The starting design is a helical minibinder of 94 residues that rests mainly on its second and fourth helices against UPF0125 protein EA419_11040, from Gammaproteobacteria. All structures and binding outcomes here are computed rather than measured.

Target sequence: MNEKALQVEVAAGLPDRQLVIPLILPSGATVQDALAAANLPGRMPGLEINPACIGVFGRLSALDRPLADGDRVEVYRPLKADPKEVRRQLAELERSSKKG

Starting design: SSYKEFVKSFPGISDENYIEAINEAGDIIDLYIFSGDGLEEMIKEIKGLGFNDEQIKSALEIRKRQYIEQDKDDEEEIKEFEKFQKKVYKLLKQ

Backbone model:
């Protein structure tokens, strides 16, 4: 018999707030199980989740990591801008700044 | 090991804001990796969000993962990130 359920959370940072979903999961549940139970795509249809960019306690985590009671699964936001485009914009600003 | 104890390790960041602060640290990193200058100022800005040195290192790993997932075929960009990351780590050791 399983003795204890886990009390965990899934949280996502949004531009104007954090979404925090508390969950009760069976002992042995993983990060992947918490993400599935939270159903972030269903709750926030525009929210994009990259399963490679998930963390626990501010550090990247594998999806198969077992959870402990009190853990919080953290969903990090996708990149706001293409890094190559940011490089081009910075180079353009530096050239404009020299002319000004 | 509870999330409450972890959040307390971010001085000045509330439980409601720390995930967005991690995202914002990544956005700051974006501005400095490509300029090639001002790494001490970058660190100061990220510490201003409430990060300590280990949390800055974690933010770098998260942002590197996001670059890898977006630009898997761009080996030079990933290597440039890693060179930048090493420079930041050296500054944090001071």
């Amino acid at each position: 018999m399983n003795e204890k359920a886990l009390q965990v959370e899934v949280a996502a940072g949004l531009p104007d707030r954090q979404l925090v979903i508390p969950l009760i999961l069976p002992s042995g549940a993983t990060v992947q199980d918490a993400l599935a139970a939270a159903n972030l795509p269903g709750r926030m249809p525009g929210l994009e989740i990259n399963p490679a960019c998930i963390g626990v306690f501010g550090r990247l985590s594998a999806l198969d990591r077992p959870l402990a009671d009190g853990d919080r699964v953290e969903v990090y936001r996708p990149l706001k801008a293409d890094p190559k485009e940011v490089r081009r914009q910075l180079a353009e600003l530096e050239r404009s700044s020299k002319k000004g | 090991s509870s999330y409450k104890e972890f959040v307390k390790s971010f001085p000045g960041i509330s439980d409601e804001n720390y995930i967005e602060a991690i995202n914002e640290a990544g956005d700051i990193i974006d501005l400095y990796i490509f300029s090639g200058d001002g790494l001490e100022e970058m660190i100061k800005e990220i510490k201003g969000l409430g990060f300590n040195d280990e949390q800055i290192k974690s933010a770098l790993e998260i942002r590197k993962r996001q670059y890898i997932e977006q630009d898997k075929d761009d080996e030079e960009e990933i290597k440039e990130f890693e060179k930048f990351q090493k420079k930041v780590y050296k500054l944090l050791k001071q």

On the binder's second helix, Tyr18, Ile19 and Ile22 cover target Ala11, Gly13, Glu74 and Tyr76, while Glu20 and Asp27 form salt bridges with target Arg77. The fourth helix lies across target Ala52, Leu60 and Leu79. At one edge, binder Tyr3 and Phe6 lean on target Phe57. At the other, binder Phe34 meets a target helix at Pro83, Val86 and Arg87. Each candidate is made from and compared with the template, the best design so far.

The first candidate changes binder glutamate 16 to leucine and phenylalanine 34 to lysine, and computed binding goes down. Both are loop residues, but Glu16 only grazes target Gln18, whereas Phe34 covers part of the target helix. Replacing that ring with a positive charge near target Arg87 could be costly. However, the candidate cannot be placed reliably on the target, and the two effects cannot be separated.

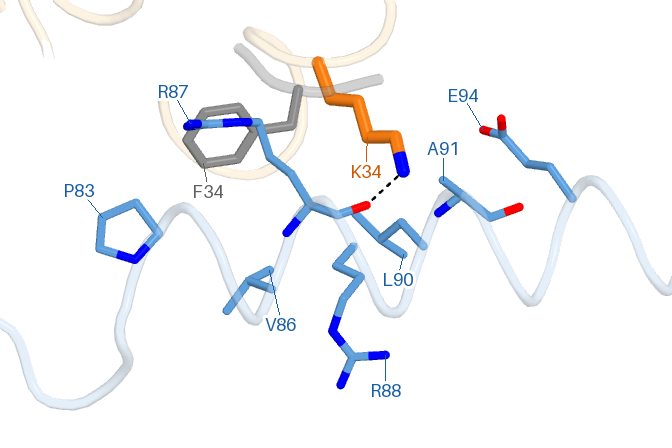
Phenylalanine 34 to lysine, with the old side chain gray, the new one orange, and target residues including Pro83, Val86 and Arg87 blue. Dashes in these pictures mark polar contacts in a single prediction; the text counts only contacts that most of the models share.

Changing tyrosine 3 to phenylalanine along with leucine 31 to histidine leaves predicted affinity about level. Phe3 keeps the first helix's contacts with target Phe57 and Arg72 and adds a backbone hydrogen bond to target Gly70. On the second helix, position 31 loses a faint contact with target Leu90, which binder Phe34 picks up. Neither substitution is kept.

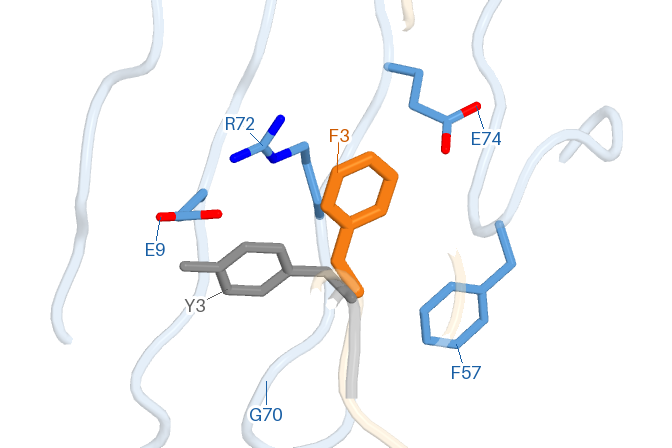
Tyrosine 3 to phenylalanine, beside target Phe57, Gly70 and Arg72.

A candidate pairing proline 11 to lysine with aspartate 71 to tyrosine is predicted to bind better. Loop position 11 makes no lasting target contact in either form. Binder Asp71, on the fourth helix, makes none either, but Tyr71 lies against target Pro83 and Lys84 and hydrogen-bonds to target Asp82 and the Lys84 backbone. The tyrosine's reach is the likelier cause, although it is not tested alone. Both substitutions enter the template.

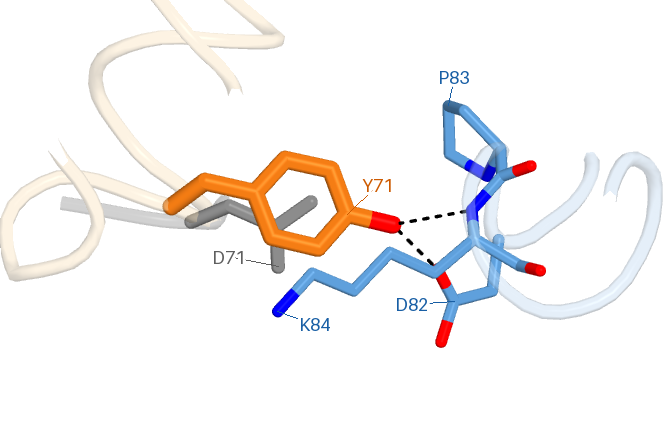
Aspartate 71 to tyrosine, with target Asp82, Pro83 and Lys84.

With isoleucine 19 to alanine, predicted affinity falls sharply. In the template, this second-helix residue nestles among target Ala11, Ala12, Gly13, Gln18, Glu74 and Tyr76. Alanine's methyl group is probably too small to cover that surface, and no dependable bound arrangement emerges. Ile19 stays.

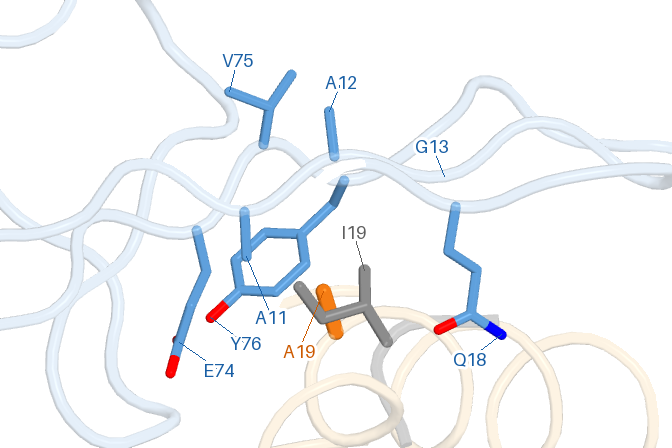
Isoleucine 19 to alanine, among target Ala11, Gly13, Gln18, Glu74 and Tyr76.

With glutamate 69 to lysine, on the fourth helix, computed binding goes up by a wide margin. Glu69 simply rests on target Ala52, whereas Lys69 forms a salt bridge with target Glu48 and lies against target Asn50. The charge reversal plausibly suits this acidic spot on the target's loop. Contacts also shift around the binder's first helix, where Lys4 gains target Phe57, and binder Asp15 loses its salt bridge to target Arg72. This candidate becomes the template.

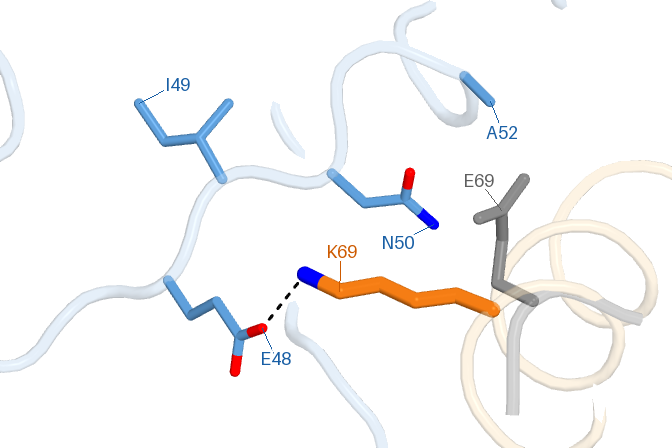
Glutamate 69 to lysine, near target Glu48, Asn50 and Ala52.

Phenylalanine 10 to leucine is strongly disfavored by the calculation. Neither side chain at this loop position holds on to the target, so direct contacts do not explain the result. The ring may brace the binder's first helix, which without it loses contacts to target Val56 and Arg59. The template keeps Phe10.

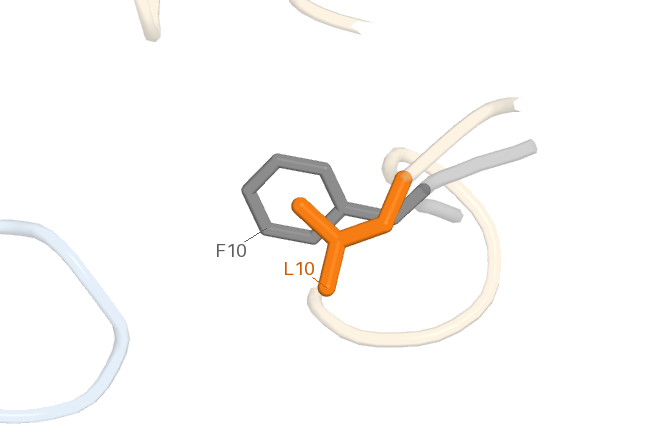
Phenylalanine 10 to leucine, with no target residue near enough to draw.

Aspartate 15 to serine, in the loop before the second helix, is predicted to bind far worse. Both residues merely brush target Arg72. Elsewhere, binder Lys4 and Val7 leave target Phe57, and binder Ser58 loses its hydrogen bond to target Gly58, suggesting an indirect effect on how the binder sits. Asp15 is retained.

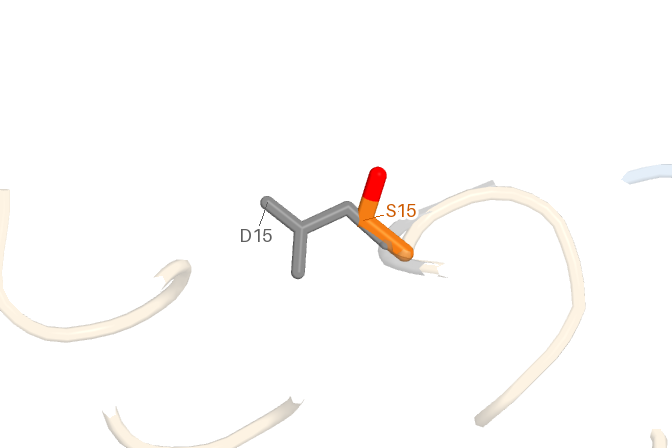
Aspartate 15 to serine, with no target residue in drawing range.

Changing lysine 69 to tyrosine gives a candidate far inferior by the score. The ring lies against target Asn50 and Pro51, but the salt bridge to target Glu48 is gone. Since lysine outperforms both glutamate and tyrosine here, positive charge seems to matter more than added surface. Lys69 remains.

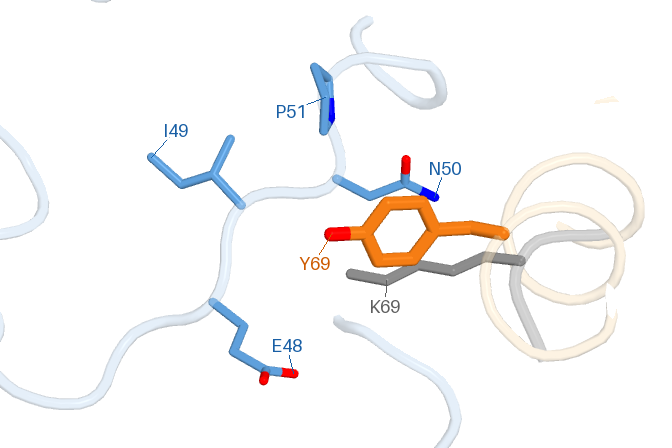
Lysine 69 to tyrosine, beside target Glu48, Asn50 and Pro51.

For glutamate 20 to histidine, on the second helix, computed binding goes down steeply. His20 touches target Pro15 and hydrogen-bonds to the backbone of target Leu14 and Pro15, but gives up the salt bridge to target Arg77. The new contacts apparently fail to repay the lost charge pair, and some first-helix contacts disappear too. The substitution is dropped.

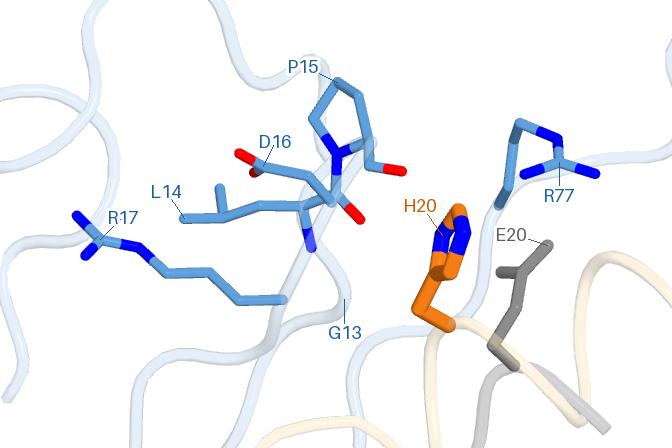
Glutamate 20 to histidine, with target Leu14, Pro15 and Arg77.

For tyrosine 3 to arginine, on the first helix, predicted affinity rises. Tyr3 touches target Val56, Phe57 and Arg59 in the template. Arg3 keeps target Phe57, reaches target Ala68 and forms a salt bridge with target Asp71, despite the like charge of target Arg65 nearby. Its long chain probably supplies packing while its tip offers a charge that tyrosine and phenylalanine lack. Arg3 joins the template.

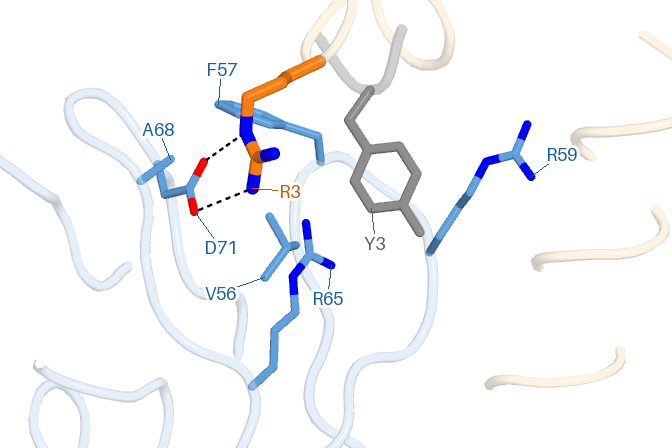
Tyrosine 3 to arginine, near target Phe57, Arg65, Ala68 and Asp71.

Glycine 36 to proline is disfavored by the calculation. Neither residue has a lasting target contact, and a new contact between binder Tyr18 and target Phe57 does not explain the decline. Proline may restrict a backbone shape that this binder loop needs. Gly36 stays.

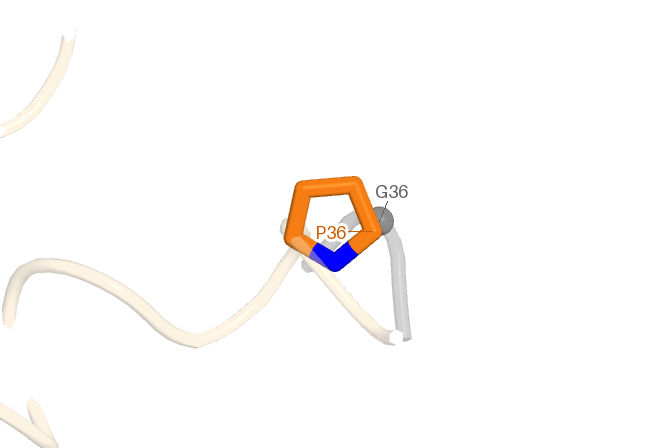
Glycine 36 to proline, with no target residue close enough to show.

Phenylalanine 34 to tyrosine leaves computed binding essentially unchanged. Either ring rests on target Pro83, Lys84 and Arg87, although the backbone hydrogen bond to that arginine is absent with tyrosine. The hydroxyl appears to add little and is not adopted.

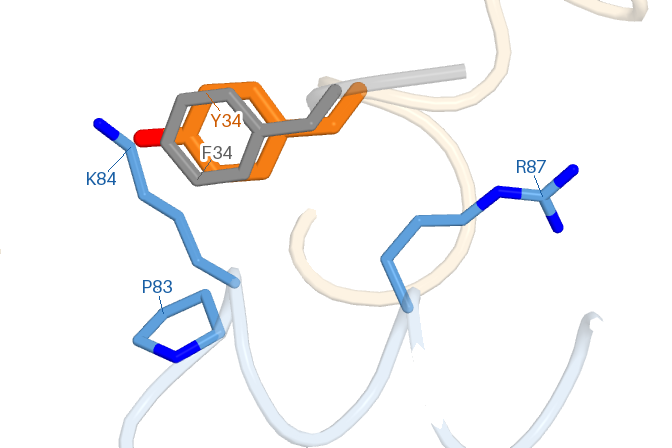
Phenylalanine 34 to tyrosine, against target Pro83, Lys84 and Arg87.

Combining glutamate 24 to glutamine with phenylalanine 34 to tyrosine is also about even by the score. Position 24, on the second helix, only skims target Arg77 with or without its charge. Tyr34 preserves the ring's contacts, this time including the backbone hydrogen bond. The template stands.

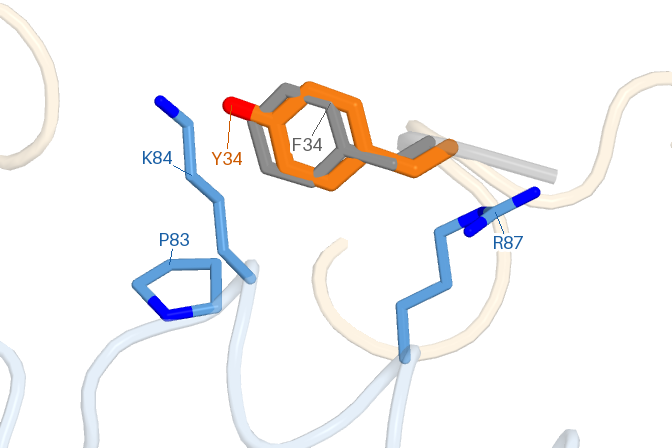
Phenylalanine 34 to tyrosine in the paired candidate, with target Pro83, Lys84 and Arg87.

Leucine 39 to histidine makes no appreciable difference to predicted affinity. This third-helix position has no stable contact with the target before or after, and Leu39 is kept.

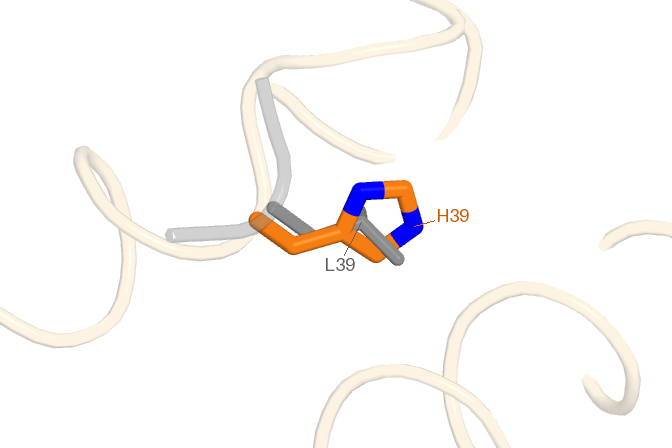
Leucine 39 to histidine, with the target too distant to draw.

Serine 58 to asparagine, on the fourth helix, is predicted to bind worse. Ser58 hydrogen-bonds to the backbone of target Gly58, whereas Asn58 only grazes target Gly58 and Arg59. The longer amide probably cannot reproduce the hydroxyl's geometry. Binder Arg3 also switches its salt bridge from target Asp71 to target Glu9. The candidate is set aside.

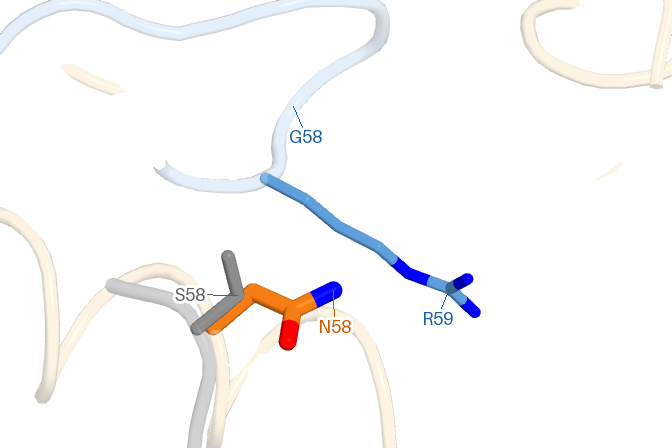
Serine 58 to asparagine, beside target Gly58 and Arg59.

With glutamate 24 to glutamine alone, computed binding holds about steady. Contact with target Arg77 is marginal for both residues, which suggests that this charge contributes little, unlike that of binder Glu20. The template is unchanged.

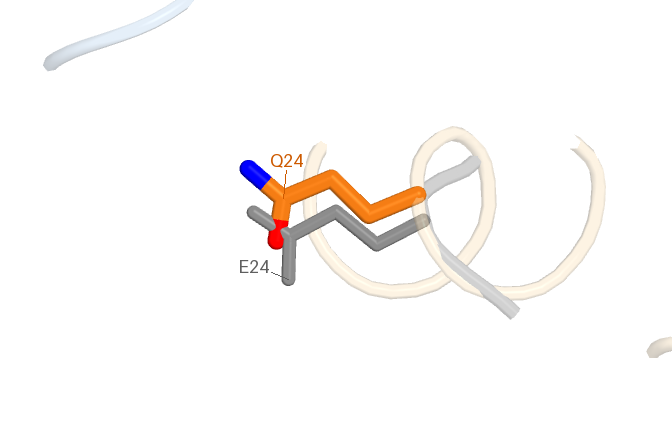
Glutamate 24 to glutamine, with no target residue near enough to appear.

The best design overall carries tyrosine 3 to arginine, proline 11 to lysine, glutamate 69 to lysine and aspartate 71 to tyrosine. It is predicted to bind far better than the starting design, and its interface is modelled with confidence.

Final design: SSRKEFVKSFKGISDENYIEAINEAGDIIDLYIFSGDGLEEMIKEIKGLGFNDEQIKSALEIRKRQYIKQYKDDEEEIKEFEKFQKKVYKLLKQ

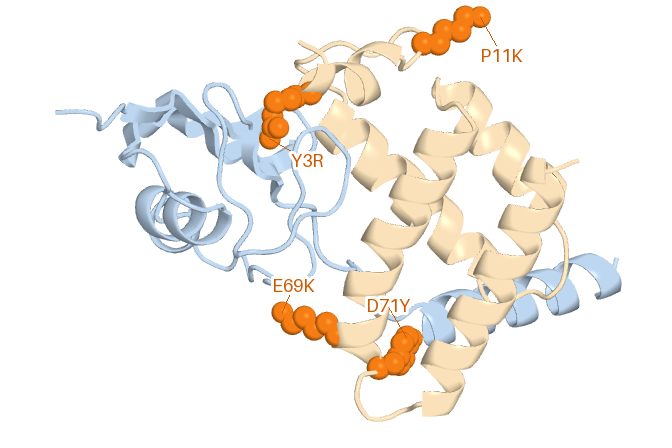
The whole final complex, with the target pale blue, the binder pale orange and side chains that differ from the start as orange spheres.

Against this target, the predictions favor a substantial hydrophobic side chain at binder position 19, covering the target's strands, with complementary charges around it. These are Glu20 for target Arg77, Lys69 for target Glu48 and Arg3 for target Asp71. They also favor a small hydrogen-bonding residue at binder position 58 and rings near target Pro83 and Lys84: phenylalanine or tyrosine at 34, and probably tyrosine at 71, whose gain is seen only together with Lys11.

The predictions argue against shrinking binder Ile19, lengthening Ser58, or trading the salt bridges at 20 and 69 for neutral contacts. They also favor keeping binder Phe10, Asp15 and Gly36, since loop residues with little or no side-chain contact with the target can still matter to computed binding.